User: The target is a bacterial carbonic anhydrase.

Target sequence: MRFCTVINCMDGRVQLPVIQYLQNRFNCEYVDVISEPGPNRILAEQTDSTLIASILSRLTISVDKHQSRQIAVVGHHDCAGNPVSKETQLEHLHKAVQFIARRYPEHTVIGLWVDENWRVEEVC

Starting minibinder: NHHIRQMFKAKIAQATFWINIDKDGIQTFIRKIKRNKENIKELKAEGSEEAKALVKRYKRLNKKYIEAIKYYKAEIKALIAKVKELKALL

Structure prediction before any mutation:
Amino acid sequence: MRFCTVINCMDGRVQLPVIQYLQNRFNCEYVDVISEPGPNRILAEQTDSTLIASILSRLTISVDKHQSRQIAVVGHHDCAGNPVSKETQLEHLHKAVQFIARRYPEHTVIGLWVDENWRVEEVC
Amino acid sequence: NHHIRQMFKAKIAQATFWINIDKDGIQTFIRKIKRNKENIKELKAEGSEEAKALVKRYKRLNKKYIEAIKYYKAEIKALIAKVKELKALL
């Protein structure tokens, strides 16, 4: 069985679109979900060290116990946890992906954008 | 000033937390490098084409781990200097 991992927003509107995209993109049966309000902002700004350590701990469980080798980080339209422009959300997303990739050098790490129509685009 | 001192103490705690997280990460990378070197030794003794491909993959991984260690060592040095600076302001 094949697992991948997503660090996704808790927003209910993006759950199924992101899971379905990743199942196809990584040819995985299961998607382990690490959920936060606006995770691209949290990982980019790094003002809450305890929360980031918790995210990393959960990510490590997914990669160690489920052998996940592919990781995604999500930003999306109309995010209450990151209520800034799309351009700023994308800057946060690039920084978040870079941060995760440095911590998990053996993994593929991608950034996803979910648009106003709830369609998923791979942007980094 | 009480409010300002609390703010500096919080910044020191945050930086110290990241120092420890980065140190733990470096130790993890060192262990993975050692394990990969043992795997390479075993695979070279096997000598199959599949084993040669895995050797190349493990060597690439170890290069990535070495670069990550360098990055986090530099980050730890910067965080230690920040802690010293903040403590001097208390």
């Amino acid at each position: 069985m094949r697992f991948c991992t997503v660090i996704n927003c808790m927003d209910g509107r993006v759950q199924l679109p992101v899971i379905q995209y990743l199942q196809n993109r990584f040819n995985c049966e299961y998607v382990d979900v690490i959920s936060e309000p606006g995770p691209n902002r949290i990982l980019a700004e790094q003002t809450d060290s305890t929360l980031i350590a918790s995210i990393l701990s959960r990510l490590t469980i997914s990669v160690d116990k489920h052998q996940s080798r592919q990781i995604a980080v999500v930003g999306h339209h109309d995010c209450a946890g990151n209520p800034v422009s799309k351009e700023t959300q994308l800057e946060h997303l690039h920084k978040a992906v870079q941060f995760i990739a440095r911590r998990y050098p053996e993994h593929t790490v991608i950034g996803l954008w979910v648009d106003e129509n709830w369609r998923v685009e791979e942007v980094c | 000033n009480h409010h300002i001192r609390q703010m500096f103490k919080a910044k020191i705690a945050q930086a110290t937390f990241w120092i420890n997280i980065d140190k733990d990460g470096i130790q993890t990378f060192i262990r993975k490098i050692k394990r990969n070197k043992e795997n390479i030794k075993e695979l070279k003794a096997e000598g199959s084409e599949e084993a040669k491909a895995l050797v190349k993959r493990y060597k690439r991984l170890n290069k990535k781990y070495i670069e990550a260690i360098k990055y986090y060592k530099a980050e730890i040095k910067a965080l230690i200097a920040k802690v010293k600076e903040l403590k001097a302001l208390l």

Reply: All structures and binding effects here are model predictions, so experiments might show something different.

User: What is your verdict on the binder swap K64→F: help, hindrance or neither?

Reply: A large predicted hindrance. K64, on binder helix 2, rests against the target's P105. With phenylalanine there, no reliable bound arrangement emerges, so the starting design remains the incumbent.

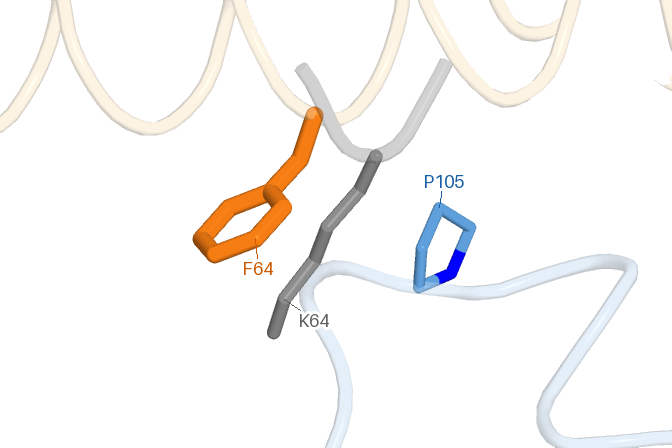
K64→F near the target's P105, with the old side chain gray, the new one orange and target residues blue. Each close-up shows one of several predicted models, with close polar atoms joined by dashes; some don't hold up in repeat predictions, and the text doesn't count them.

User: How does Y72→Q affect binding strength?

Reply: Predicted strength falls sharply. Y72 lies against the target's R102 and R103 and hydrogen-bonds to R103. Glutamine leaves the binder's placement uncertain, perhaps because those arginines need a broad ring to lean on.

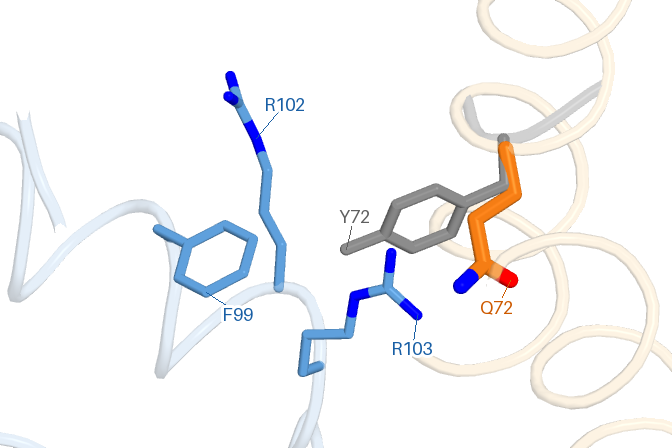
Y72→Q laid onto the earlier design's pose, with target residues F99, R102 and R103.

User: Does K64→W bind better or worse than the incumbent?

Reply: Far worse, as modelled. Lysine's contact with the target's P105 gives way to an unsettled complex. Since phenylalanine also fails, bulky rings probably fit poorly here.

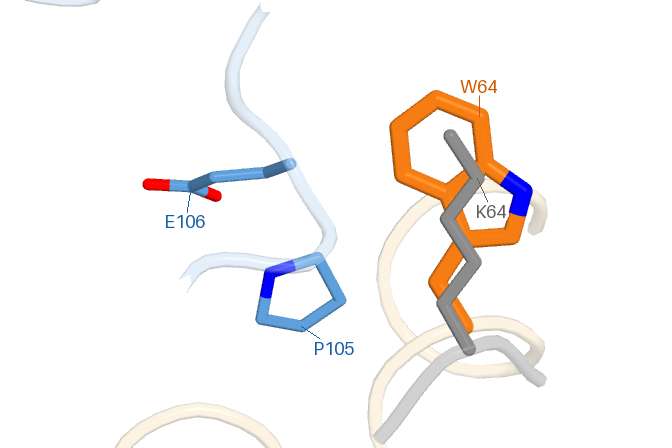
K64→W with target residues P105 and E106.

User: Is D22→A bad news for binding?

Reply: Yes, predicted binding suffers badly. D22, on binder helix 1, forms a salt bridge with the target's R103. Alanine cannot pair with that charge, which may explain why no convincing complex forms.

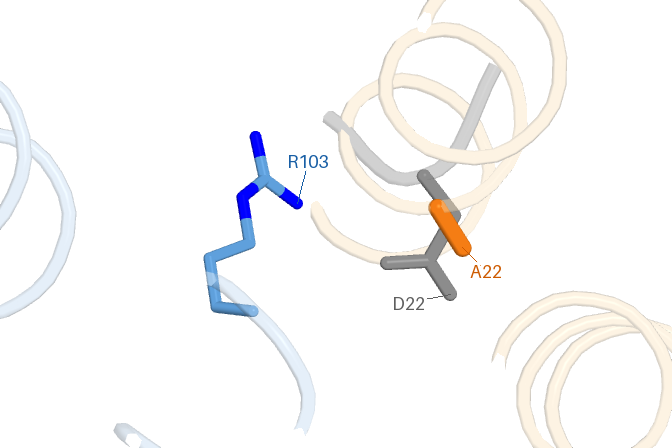
D22→A with target residue R103.

User: Would you expect I21→L to loosen the binder's hold?

Reply: No, the predicted hold tightens, making this the incumbent. Isoleucine only grazes the target's A53 and R103, whereas leucine settles against R103, possibly because it branches farther from the backbone. Binder W18 also gains contact with target Q46, while binder F17 loses target T50.

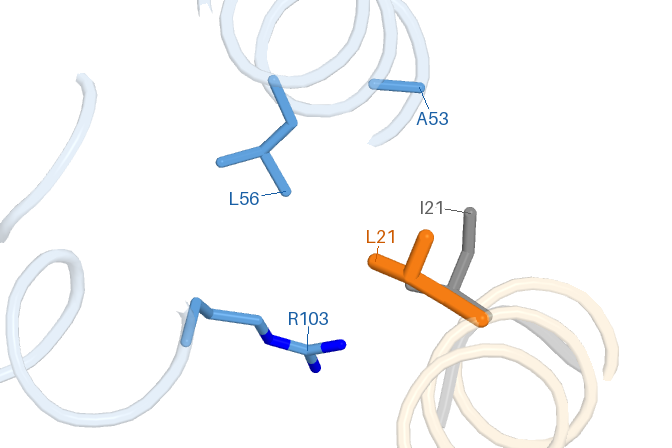
I21→L with target residues A53, L56 and R103.

User: The next step is Y71→A. Does it help or hinder?

Reply: It greatly hinders predicted binding. Y71, on helix 2, leans on the target's R102. Alanine yields no dependable placement, suggesting that the ring's cover over the arginine matters.

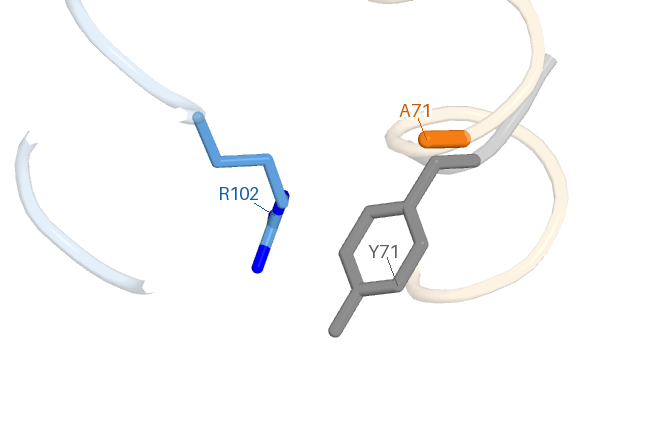
Y71→A with target residue R102.

User: What is the impact of F29→Y?

Reply: Computed binding strength drops steeply. F29, on helix 1, sits against the target's R103 and P105, and tyrosine leaves the docking in doubt. Its added hydroxyl may lack room or a partner.

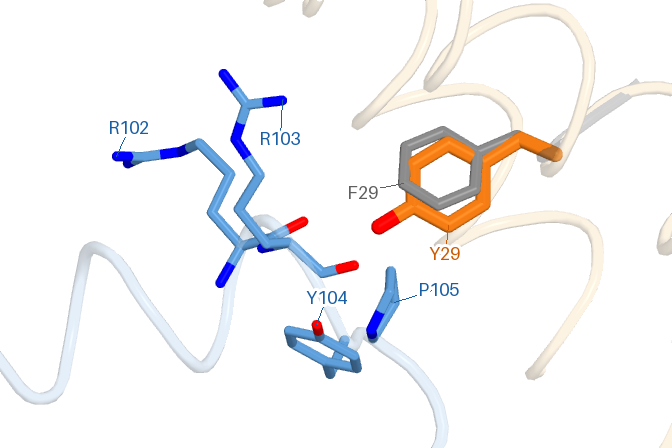
F29→Y laid onto the earlier design's pose, with target residues R102, R103, Y104 and P105.

User: Is Q14→N better or worse than the incumbent?

Reply: Neither; predicted binding is about equal, so Q14 stays. In the incumbent, this helix 1 glutamine only brushes the target's Q46, T47 and S49. The shorter asparagine hydrogen-bonds to S49 without evident benefit.

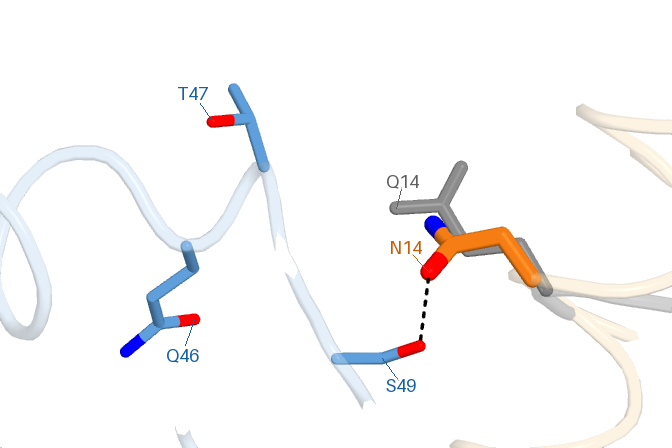
Q14→N with target residues Q46, T47 and S49.

User: Does E75→R spell trouble?

Reply: Yes, modelled binding suffers severely. E75, on helix 2, scarcely reaches the target's R103, yet arginine leaves no trustworthy complex. Repulsion between the positive side chains is a plausible cause.

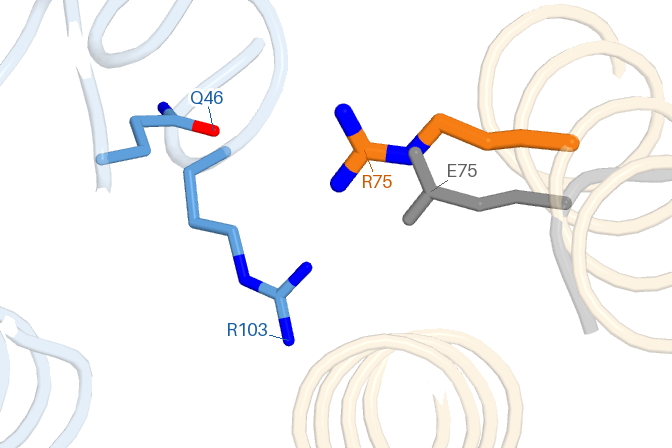
E75→R with target residues Q46 and R103.

User: Would F17→T loosen the hold?

Reply: Yes, the predicted hold loosens greatly. F17, on helix 1, covers the target's S49 and A53, while threonine keeps only S49. Binder L21 also shifts from target R103 to A53. Threonine's branching beside the backbone may suit this helix poorly.

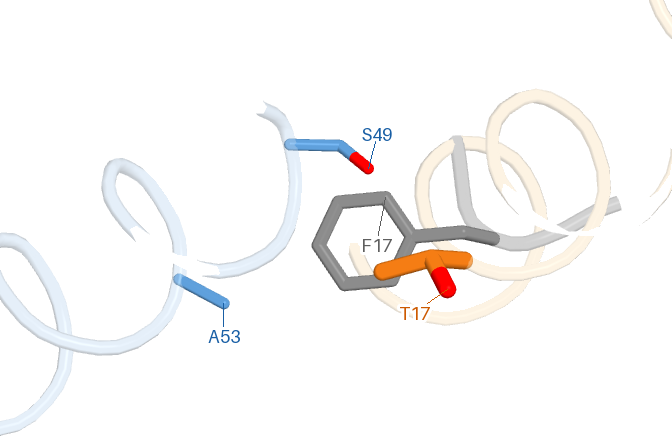
F17→T with target residues S49 and A53.

User: What is your verdict on Y65→F?

Reply: A predicted help, and the swap joins the incumbent. Y65, on helix 2, touches the target's P105 and hydrogen-bonds to E106. Phenylalanine gives up that bond but nestles against both, and binder Y72 gains a hydrogen bond to the backbone of target R103. The hydroxyl at 65 seems dispensable.

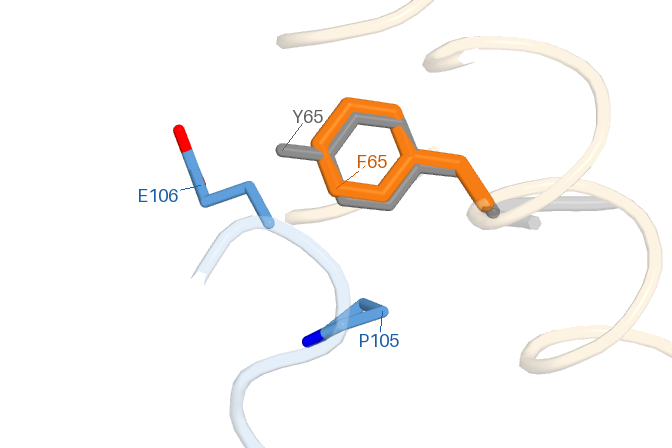
Y65→F with target residues P105 and E106.

User: What does W18→F do to binding strength?

Reply: Predicted strength increases, so this step is carried forward. Tryptophan, on helix 1, contacts the target's Q46, S49, I52 and F99, and phenylalanine keeps all but S49. Binder L21 gains target L56, while binder Y72 stops packing against target R103. The smaller ring may seat more comfortably on this partly hydrophobic patch.

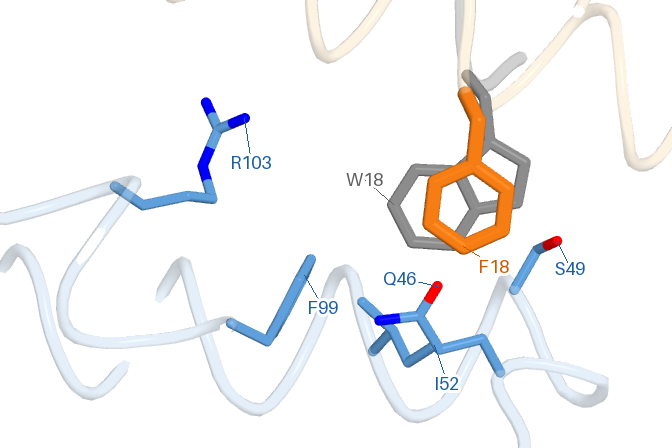
W18→F with target residues Q46, S49, I52, F99 and R103.

User: Does F18→S leave binding better or worse?

Reply: Far worse, by prediction. Serine keeps none of the ring's contacts with the target's Q46, I52 and F99, and binder Q14 loses a hydrogen bond to the Q46 backbone. It is probably too small and polar for this patch.

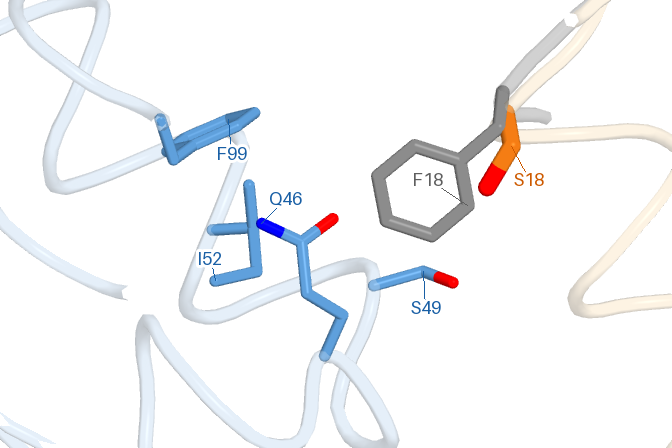
F18→S with target residues Q46, S49, I52 and F99.

User: Is F29→Q bad news?

Reply: Yes, computed binding suffers heavily. Glutamine keeps the ring's contact with target P105 but loses R103, and binder Y72 no longer packs against target R102. Taken with the tyrosine result, this suggests a need for a wholly nonpolar side chain.

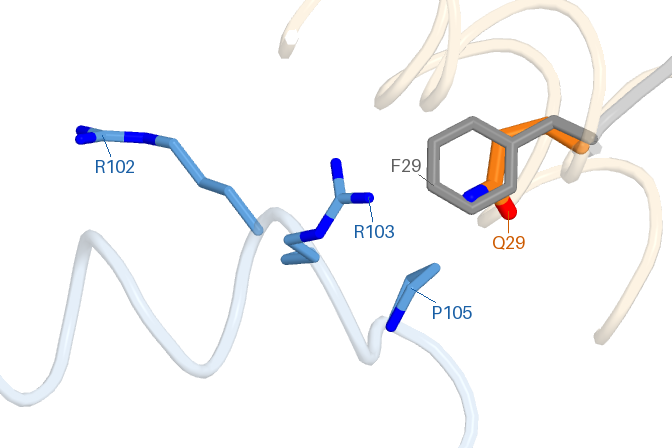
F29→Q with target residues R102, R103 and P105.

User: Would you expect K32→M to weaken the grip?

Reply: Yes, the modelled grip weakens. K32, on helix 1, makes a salt bridge with the target's E106. Methionine is similarly long but finds no lasting contact, so the charge is probably what counts.

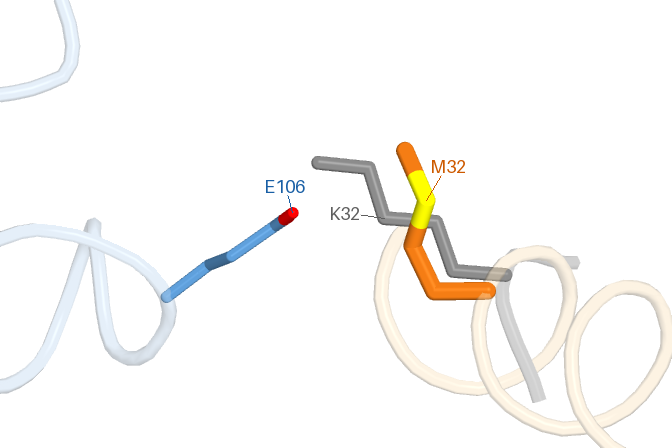
K32→M with target residue E106.

User: Is L21→D a help, a hindrance or neither?

Reply: A major predicted hindrance. L21 fits against the target's L56 and R103, and its backbone hydrogen-bonds to R103. Aspartate gives no credible docking, perhaps because burying a charge beside L56 is costly.

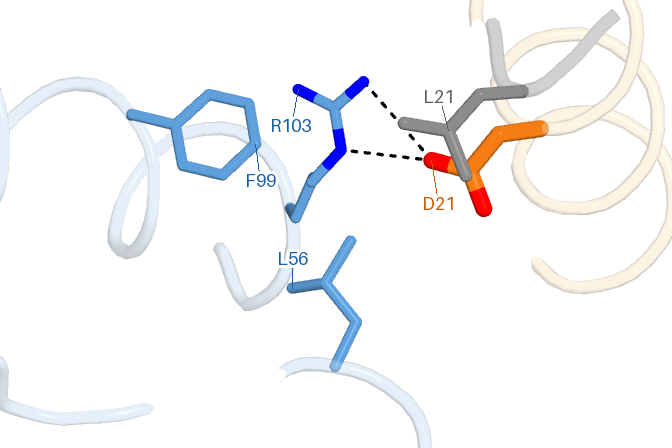
L21→D with target residues L56, F99 and R103.

User: How does L21→F change binding strength?

Reply: Expected strength decreases sharply. Phenylalanine retains leucine's packing with target L56 and R103 and the backbone hydrogen bond, so the contacts don't explain the loss. The ring may simply be too bulky.

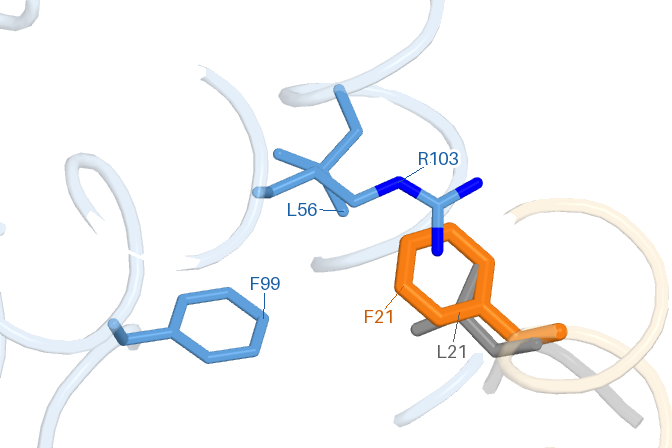
L21→F with target residues L56, F99 and R103.

User: Is F17→D better or worse than the incumbent?

Reply: Neither; modelled binding is about level, and F17 stays. Aspartate loses target A53 but still touches S49 and adds a hydrogen bond to it. Binder F18 gains packing with target S49, and binder Y72 with target R103. Meanwhile, binder L21 trades its packing against target L56 and R103 for A53, and binder Q14 loses its bond to target Q46. These shifts may cancel out, so despite the threonine result, a ring seems optional here.

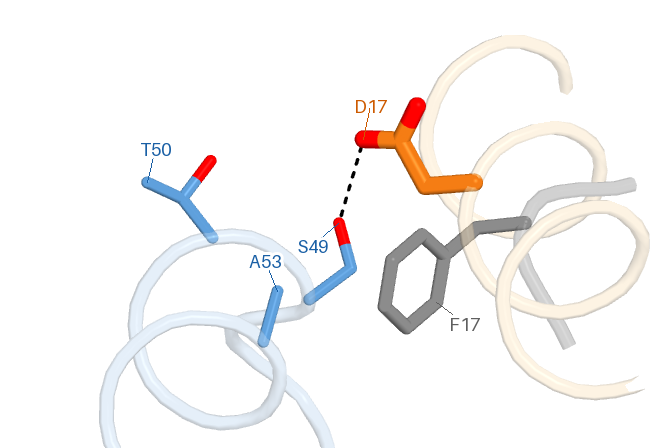
F17→D with target residues S49, T50 and A53.

User: Is L61→D bad news for binding?

Reply: No, good news: predicted binding rises, and this becomes the incumbent. L61, on helix 2, touches the target's E106. Aspartate preserves that contact and adds a salt bridge with target R69, which probably outweighs having another acid nearby.

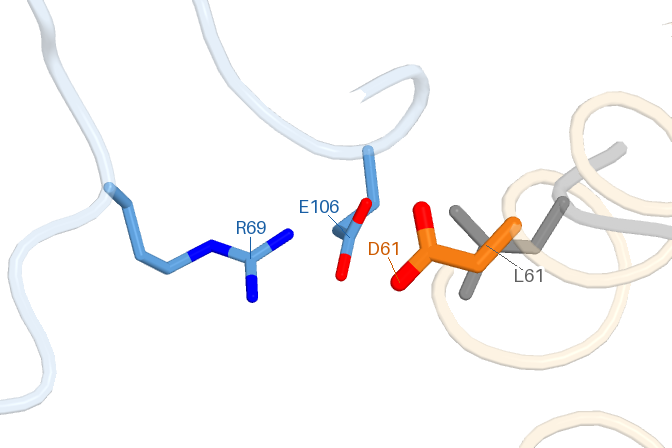
L61→D with target residues R69 and E106.

User: Which design is best overall?

Reply: The one carrying W18→F, I21→L, L61→D and Y65→F. It is predicted to bind far better than the start, and its interface is modelled with confidence.

Final sequence: NHHIRQMFKAKIAQATFFINLDKDGIQTFIRKIKRNKENIKELKAEGSEEAKALVKRYKRDNKKFIEAIKYYKAEIKALIAKVKELKALL

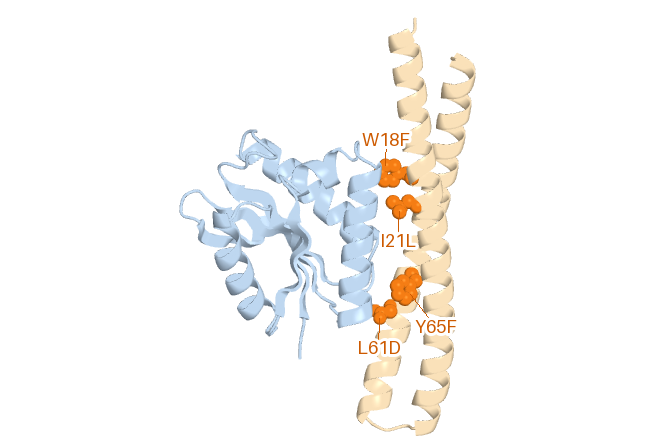
The whole final complex, with the target pale blue, the binder pale orange and side chains that differ from the start as orange spheres.

User: What does this target want from a binder?

Reply: The predictions favor closely fitted nonpolar side chains flanked by complementary charges. On binder helix 1, that means phenylalanine at 18 against target Q46 and F99, leucine at 21 against target L56 and R103, and phenylalanine at 29 against target R103 and P105. On helix 2, they favor F65 over target P105 and E106, the slender K64 beside P105, and tyrosines at 71 and 72 for packing and hydrogen bonds around target R102 and R103.

Binder D22, K32 and D61 supply the opposite charges for target R103, E106 and R69, respectively. There is some freedom at binder position 14, which tolerates asparagine, and at 17, which tolerates aspartate but not threonine.

The binder changes that the predictions disfavor also include bulky rings at 64, polar groups at 29, a small polar residue at 18, and an acid or a ring at 21. They likewise argue against losing the rings at 71 and 72, removing the charges at 22 and 32, or placing arginine at 75 near the target's R103.